# Fitting a nanobody to an ArsR-type helix-turn-helix protein

The target, an HTH arsR-type domain-containing protein: MEPLLIYKALSNETRCQILSWLKNPENHFDEKPYLEQDLNFQVGVCVGDIQLKTGLAQSVISSYLLTMKKAGLLDSDRIGKWTYYRRNEKTIREFSEYVQNEL

The starting binder, a nanobody: DVQLVESGGGLVQPGGSLRLSCAASGFPLDILPTGWFRQAPGKEREFIGSISISGRRTFYAVSEKGRFTISRDNSKNTLYLQMNSLRPEDTAVYYCAAFLMGEGDDADYWGQGTLVTVSS

Predicted starting complex, target first:
């Protein structure tokens, strides 16, 4: 867990918002297409759905997701031909403990 | 500066084996899903398979997974494609790729490719 990378990743409203949406994706995204493919939100949210919800250009979202991945805040997997993103709860827990104990 | 560099291509006889390597820089291989594609002469690029960020799951979309195996060495930040029982139909340029936004037969980061020729 690298705190400076996390500070940089979280210094942006949209990147924080992405983490917030992925905390309870059923409140923000439609799960029906996932269930029709024998998936659910435990695999994460498809990157296309995240981009659509932000309304931002692909190049901006690409940069944001890479920043958050390098900070360890997100996990991702490619299932079939789509890429899914979810929170890395281990990193987020470790960061919370770091803030409480060291800052 | 995500970079992917393939190596290990060459001429091999039918029935032979070859291991391709993909050295990654600018990111650890365990933070993005990665995989392999190939493009045979005159054909569209096709997905071969991918490996999860944990390294514990592989998915193969084309060809024989008993013939092709994807693996990774995090200490060398290197992805591998082991190809056995090669056939002339496997002649192609092989590409390493990493996925961030990529959909379908597309990816976000590509190597330059390494040519594999299977011929008597």
């Amino acid at each position: 867990m690298e705190p400076l990378l996390i500070y940089k990743a979280l210094s942006n409203e949209t990147r924080c918002q992405i983490l917030s949406w992925l905390k309870n994706p059923e409140n923000h995204f439609d799960e029906k297409p996932y269930l029709e493919q024998d998936l659910n939100f435990q695999v994460g949210v498809c990157v296309g759905d995240i981009q659509l919800k932000t309304g931002l250009a692909q190049s901006v979202i690409s940069s944001y997701l890479l920043t958050m991945k390098k900070a360890g805040l997100l996990d991702s997997d490619r299932i079939g031909k789509w890429t899914y993103y979810r929170r890395n709860e281990k990193t987020i827990r470790e960061f919370s403990e770091y803030v409480q104990n060291e800052l | 500066d995500v970079q992917l560099v393939e190596s290990g291509g060459g001429l091999v006889q039918p029935g032979g084996s070859l291991r391709l390597s993909c050295a990654a820089s600018g990111f650890p291989l365990d933070i993005l899903p990665t995989g392999w594609f190939r493009q045979a002469p005159g054909k569209e690029r096709e997905f071969i398979g991918s490996i999860s960020i944990s390294g514990r799951r592989t998915f193969y979309a084309v060809s024989e997974k008993g013939r092709f195996t994807i693996s990774r060495d995090n200490s060398k930040n290197t992805l591998y494609l082991q190809m056995n029982s090669l056939r002339p139909e496997d002649t192609a340029v092989y590409y390493c790729a990493a996925f961030l936004m990529g959909e379908g037969d597309d990816a976000d980061y590509w190597g330059q490719g390494t040519l594999v020729t299977v011929s008597s």

The site spanned two kinds of surface. On the target's helices, binder I31 lay against K69 and K70, L100 against S62, L65 and L66, and M101 against a patch around V47 and I61. On the target's strands and their connecting loop, binder P33 met S76 and D77, F99 met R78, and the CDR3 backbone made hydrogen bonds to R78, K81, T83 and Y85.

Numbering is sequential along each chain and does not follow an antibody scheme. The structures and binding effects here are all model predictions, so experiments might show something different. Each mutant was built on and compared with the template, meaning the best design up to that point.

## The CDRs across the helices and strands

G26A/P33L/D105Y was expected to hurt binding badly. In the template, binder G26 grazed target K70, P33 rested on S76 and D77, and D105 formed a salt bridge with K81. Tyrosine cannot keep that charge pair, and leucine lacks proline's rigid ring. Either could have mattered, but the mutant could not be placed reliably on the target.

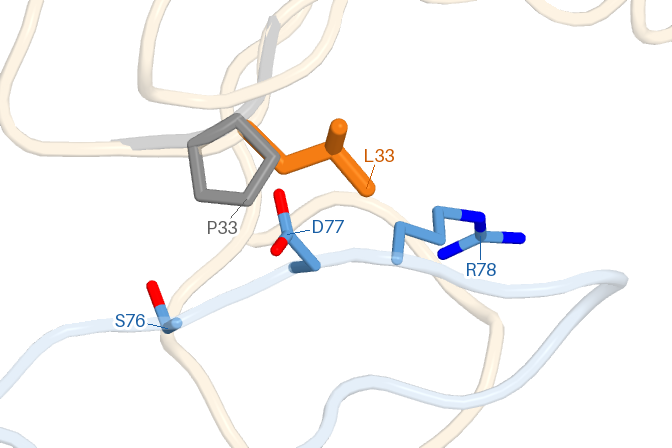
P33L laid onto the template's pose near target S76, D77 and R78, with the old side chain gray, the new one orange and target residues blue. These views use one predicted model apiece and draw its polar contacts as dashes; the description keeps to bonds found in a majority of the models.

Predicted affinity was far lower for I31R/L100Y/E103D, which had no dependable binding pose. Binder I31 had touched target K69 and K70, L100 had sat against the helix bearing L65 and L66, and E103 had leaned on W82. A positive charge beside two lysines and a bulky ring against the helix were both plausible liabilities, though neither was tested alone.

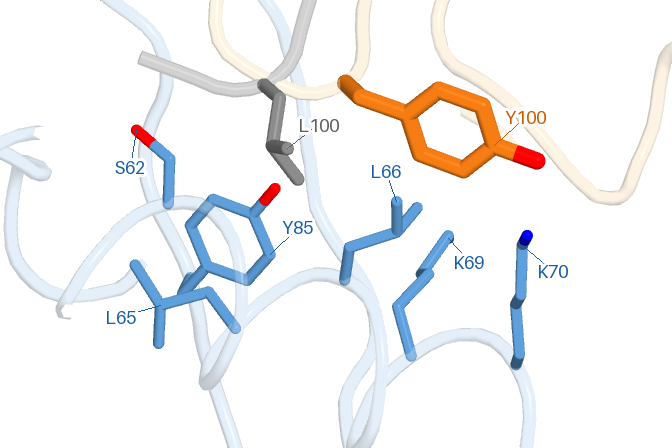
L100Y with target S62, L65, L66, K69, K70 and Y85.

I31F/S50E/L100Y was predicted to be very harmful. It put aromatic rings at two aliphatic contacts with the target's helical surface, and a glutamate where binder S50 had only brushed target R78. No convincing complex emerged. Sharing L100Y with the previous mutant made that tyrosine a suspect, without proving it responsible.

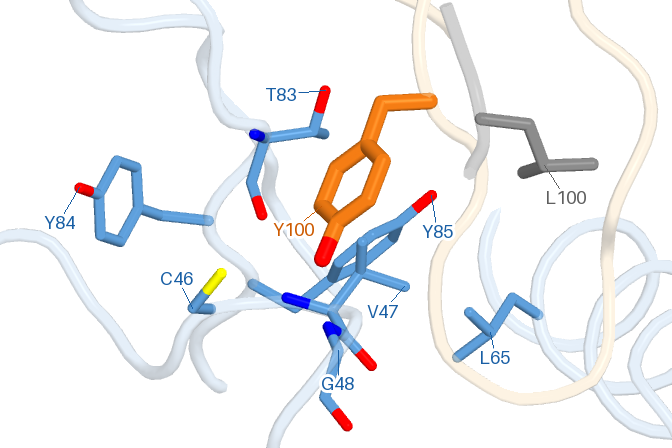
L100Y laid onto the template's pose, with target residues including V47, L65, T83 and Y85.

S50W on its own lowered predicted affinity. The binder's small serine had been just within reach of target R78, and with tryptophan there the pose became uncertain. The likely reading was that the space beside this arginine could not take so large a ring.

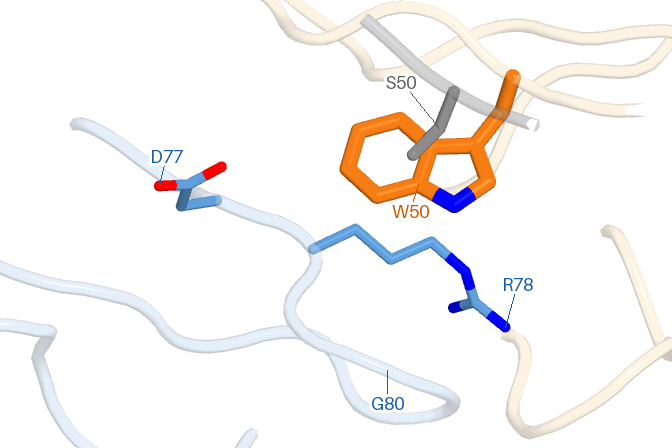
S50W beside target D77, R78 and G80.

## CDR1 and CDR2 beside target K69 and D77

I31L was expected to help, and this mutant became the template. Like isoleucine, leucine lay against target K69 and K70 and kept a backbone hydrogen bond to K69. The new contacts appeared elsewhere: binder F47 and S50 settled against target R78, and S50 hydrogen-bonded to its backbone. Both isomers suit the hydrocarbon stems of lysines, so moving the branch point may simply have let the nanobody sit better.

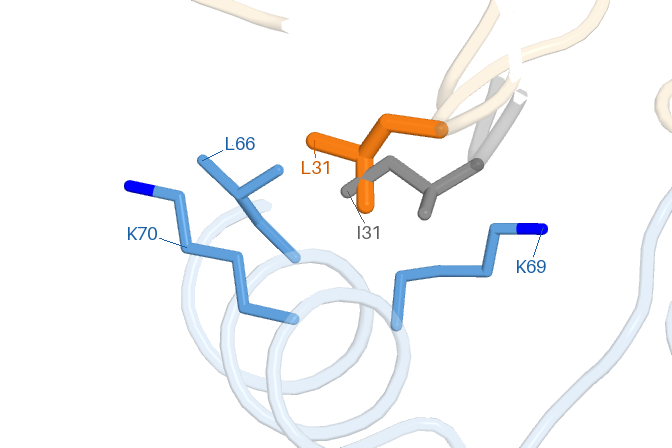
I31L next to target L66, K69 and K70.

With I53T, predicted affinity was higher, and the mutation was carried forward. In this template, binder position 53 made a backbone hydrogen bond to target D77 both before and after the change. Binder F47 gained a contact with target K81, while F59 lost one with I79. A smaller, polar side chain may have suited this aspartate-rich strand better than isoleucine did.

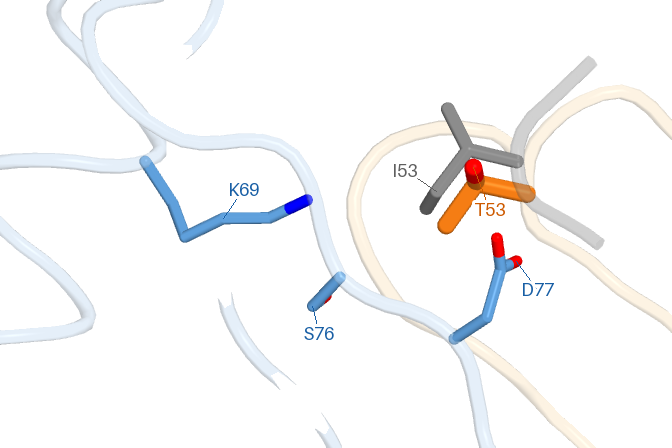
I53T near target K69, S76 and D77.

## CDR3 and its neighbors around target R78 and W82

G102A was predicted to be harmless but brought no gain, so the template kept glycine. The backbone at binder position 102 held its hydrogen bond to target T83 and added one to R78. Meanwhile, binder M101 lost touch with target Q58, and F47 shifted from K81 to G80. The methyl group appeared to fit, with gains and losses perhaps cancelling.

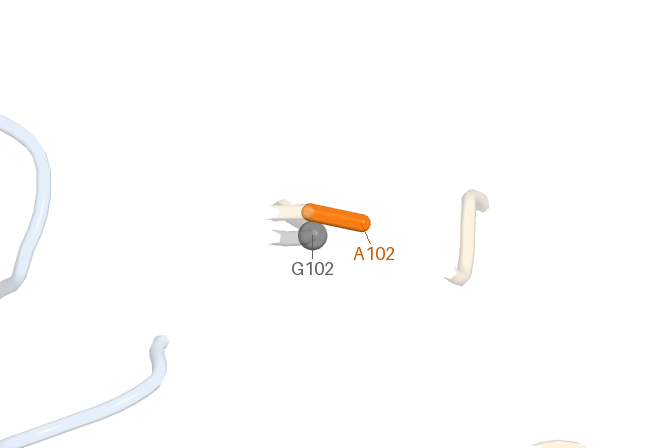
G102A, with no target residue close enough to be drawn.

For L32N/F99L/E103D, predicted affinity was much lower. Binder L32 had only skimmed target K69, whereas F99 had packed against R78 and E103 against W82. Leucine gives up the flat aromatic face that can suit an arginine, and aspartate has less reach than glutamate. Without a trustworthy pose, these remained possible explanations only.

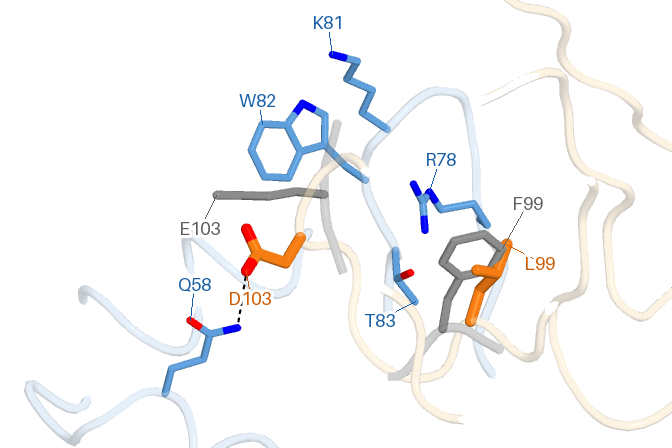
E103D and F99L with target Q58, R78, K81, W82 and T83.

P33Q/F59L/E103Y was expected to hurt severely. It altered three contacts with the target's strands and loop together: binder P33 on S76, D77 and R78, F59 on G80, and E103 on W82. The mutant found no well-defined position. Losing the compact proline could have loosened CDR1, but its effect could not be separated from the others.

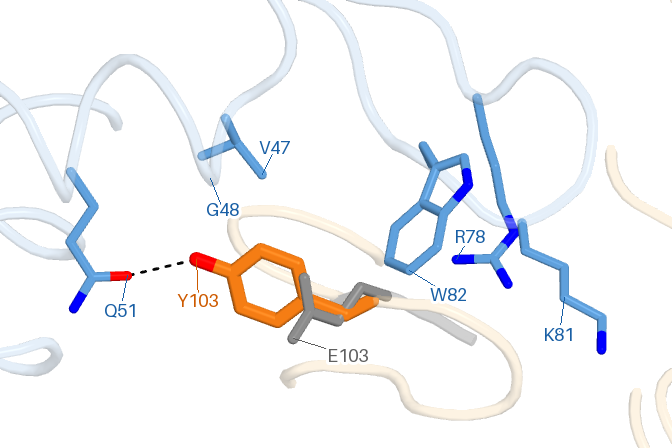
E103Y among target V47, G48, Q51, R78, K81 and W82.

F59Y/E103D/G104W came out with far lower predicted affinity. Binder residue 59 moved from target G80 to R78 and I79, D103 still touched W82, and W104 kept glycine's backbone bonds to R78 and K81 while also packing against K81. Binder F47 lost target K81, and M101 lost Q51. These modest shifts did not explain so large a drop, although replacing a flexible glycine with tryptophan may have strained the loop.

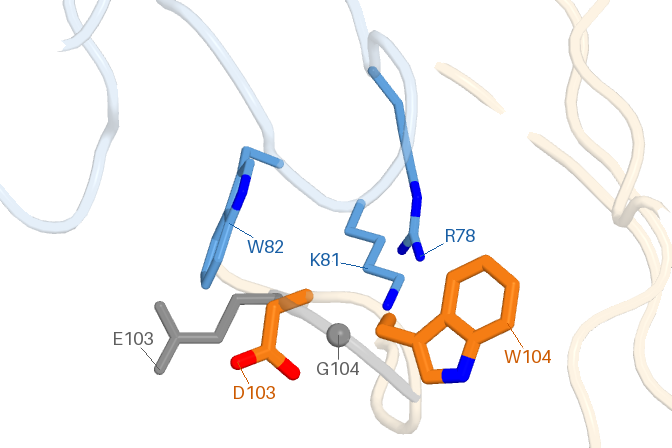
E103D and G104W beside target R78, K81 and W82.

## The patch around target V47 and the edge of CDR1

M101A was predicted to be harmful. The binder's methionine had stretched across target V47, Q51, Q58, I61 and S62, and alanine reached only Q58 and S62. Because this was a single mutation, it gave good reason to think that the patch favored a long side chain able to reach the nonpolar V47 and I61.

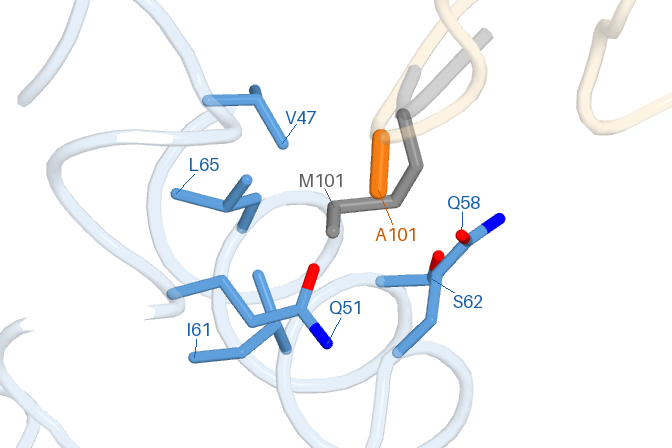
M101A facing target V47, Q51, Q58, I61, S62 and L65.

L29I left predicted affinity about the same, and the template stayed as it was. Neither leucine nor isoleucine at this CDR1 position made a lasting contact with the target, consistent with a conservative swap away from the interface.

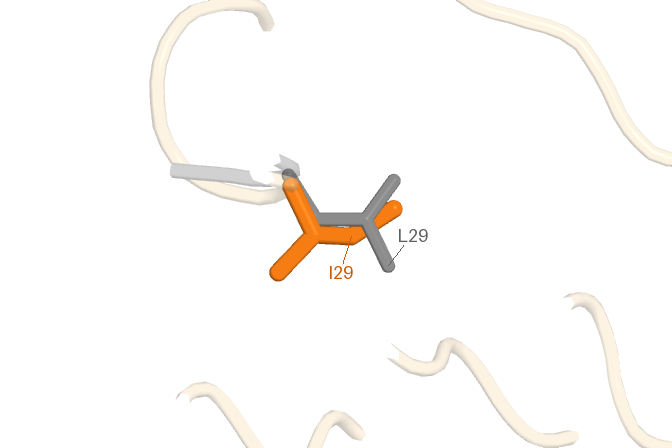
L29I, with no target residue near enough to show.

E103Q was expected neither to help nor to hurt, and was not kept. The binder's glutamine stayed against target W82 and also reached V47. Glutamine has glutamate's length without its charge, which suggested that the negative charge contributed little here.

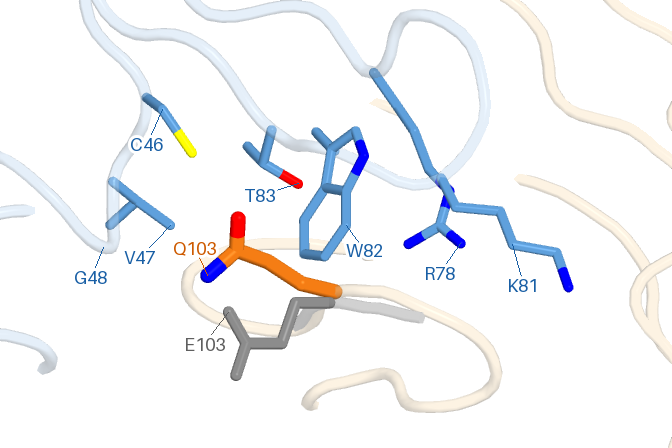
E103Q with surrounding target residues, including V47, G48 and W82.

L31I/M101A/G104D was expected to hurt. Binder A101 again reached only target Q58 and S62. I31 kept the local contacts of leucine, but the packing of binder F47 and S50 on target R78 disappeared, as did the bond from G102 to T83. There were gains too, including a salt bridge from binder D104 to target K81 and hydrogen bonds from G26 to K70 and E103 to G48. They apparently did not offset two residues, I31 and A101, that had each fared worse in single comparisons.

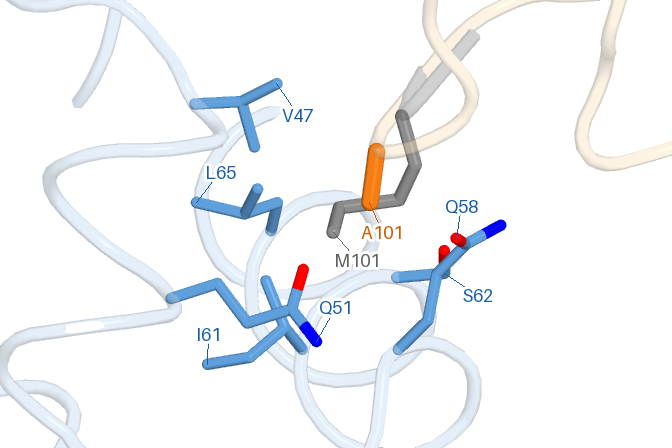
M101A in the triple mutant, near target V47, Q51, Q58, I61, S62 and L65.

## Side chain and backbone contacts with target R78

Predicted affinity was lower with F99M. The binder's methionine still lay against target R78, while F59 slid from target G80 toward R78 and I79. Merely touching the arginine therefore seemed insufficient. A rigid aromatic ring can offer a broad surface and a cation-pi interaction, which may be why phenylalanine did better.

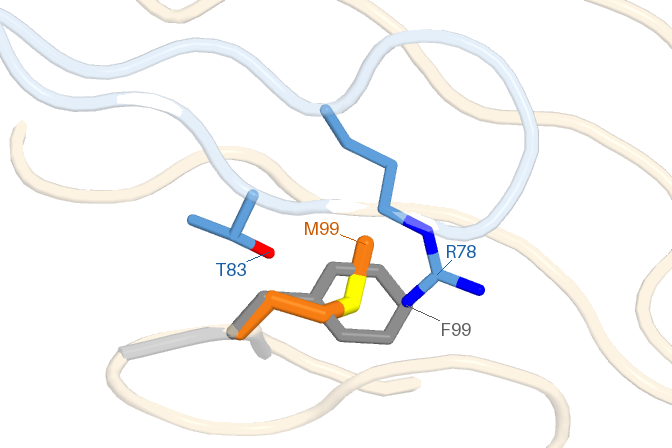
F99M beside target R78 and T83.

L29I/G55D/G102A was predicted to be helpful, and all three mutations entered the template. Binder A102 again added a backbone bond to target R78, while I29 and D55 had no persistent target contact. Binder F59 moved from target G80 to I79, F47 lost K81, and M101 lost Q51. Since L29I and G102A had each been neutral alone, the gain probably came from G55D or from the combination. The contacts did not reveal how.

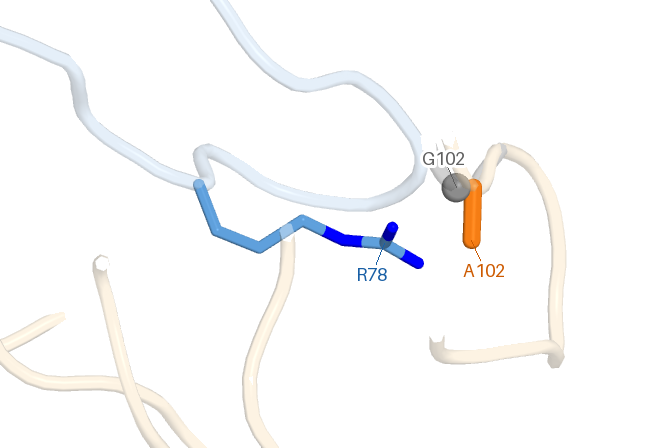
G102A in the triple mutant, next to target R78.

## From the target's L66 helix across CDR3

L32W was expected to hurt a great deal. Binder L32 had made only glancing contact with target L66 and K69. Tryptophan packed against L66, but binder L100 lost its contact with target S62. The large ring may have displaced CDR3 from the helix or disturbed the binder's own packing, costing more than the new contact offered.

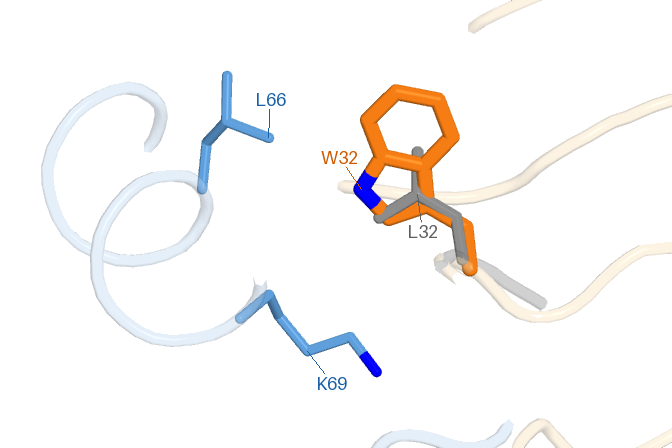
L32W beside target L66 and K69.

A102G/E103D/G104D had lower predicted affinity. The binder kept its backbone bonds to target R78, K81 and T83 and its contact with W82. Binder D104 even added a salt bridge to target K81, and L32 packed against K69, so the contacts did not account for the loss. Two new aspartates just before the binder's D105 and D106 might have made the bound loop shape less favorable.

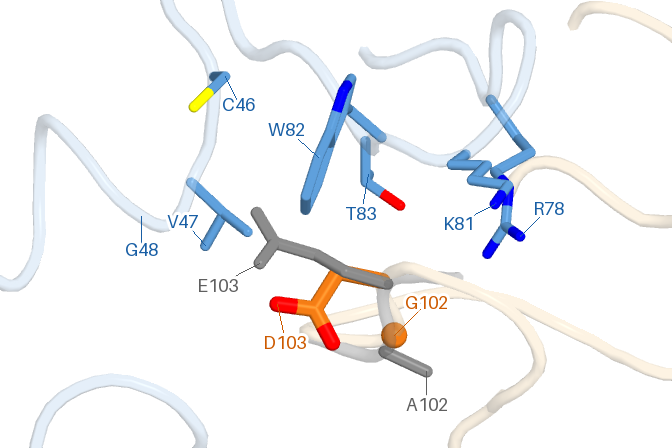
E103D and A102G with target residues including V47, R78, K81, W82 and T83.

F59V/F99R/M101G was predicted to be highly harmful, and no reliable complex was obtained. Binder F59 had covered target I79, F99 had covered R78, and M101 had spanned V47, I61 and S62. The mutations shrank the first side chain, put a positive charge where the second had met an arginine, and removed the third. The result agreed with the losses seen for F99M and M101A.

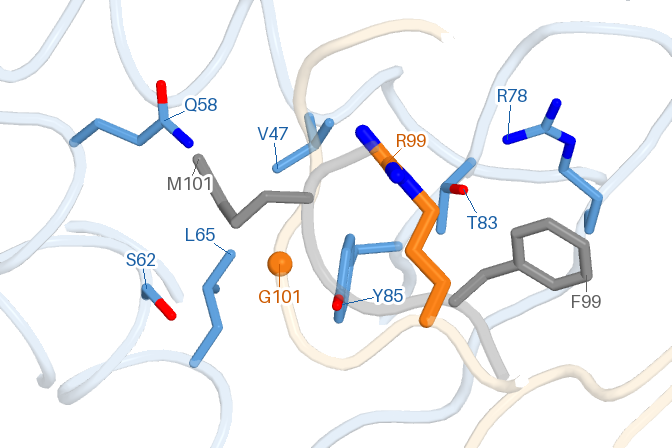
M101G and F99R laid onto the template's pose, near target residues including V47, S62 and R78.

## The whole interface

The best design overall carried L29I/I31L/I53T/G55D/G102A, and its predicted affinity was far higher than that of the starting nanobody. Its interface was modelled with confidence.

Its sequence: DVQLVESGGGLVQPGGSLRLSCAASGFPIDLLPTGWFRQAPGKEREFIGSISTSDRRTFYAVSEKGRFTISRDNSKNTLYLQMNSLRPEDTAVYYCAAFLMAEGDDADYWGQGTLVTVSS

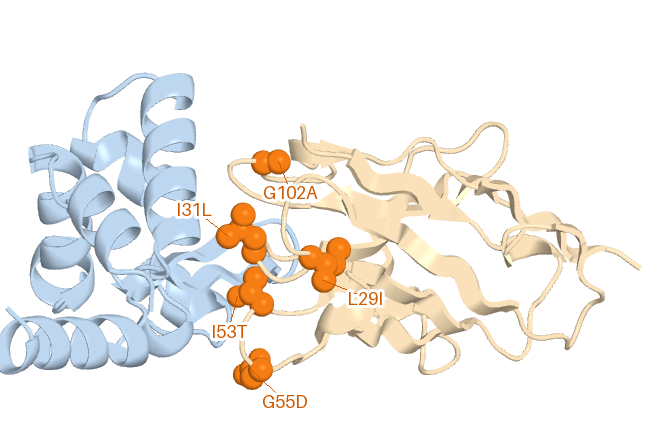
The whole final complex, with the target pale blue, the binder pale orange and the side chains that differ from the start as orange spheres.

On the target's helices, the predictions favored nonpolar side chains of moderate size: binder L31 against K69 and K70, L100 against S62, L65 and L66, and the long M101 reaching V47 and I61. Single mutations supported the choices at 31 and 101, while L100 was changed only alongside other residues.

On the strands, they favored surrounding target R78 with an aromatic F99, a compact P33 and a small, hydrogen-bonding S50, with binder F59 beside it on target I79. Threonine was preferred to isoleucine at binder position 53, where it finally bonded to the backbone of target S76. The binder's backbone at 100, 102 and 104 supplied hydrogen bonds to target Y85, T83, R78 and K81. Binder position 102 accepted glycine or alanine, and 103 accepted glutamate or glutamine against target W82.

The predictions argued against tryptophan at binder positions 32 and 50, trimming M101, and giving up the ring of F99. L100Y, E103D and replacements of P33 or G104 appeared only in losing combinations, so they deserve caution on weaker evidence. Overall, the modelled interface favored side chains that fit the available space and preserved CDR3's backbone bonds, and extra bulk or an added salt bridge was no assurance of higher predicted affinity.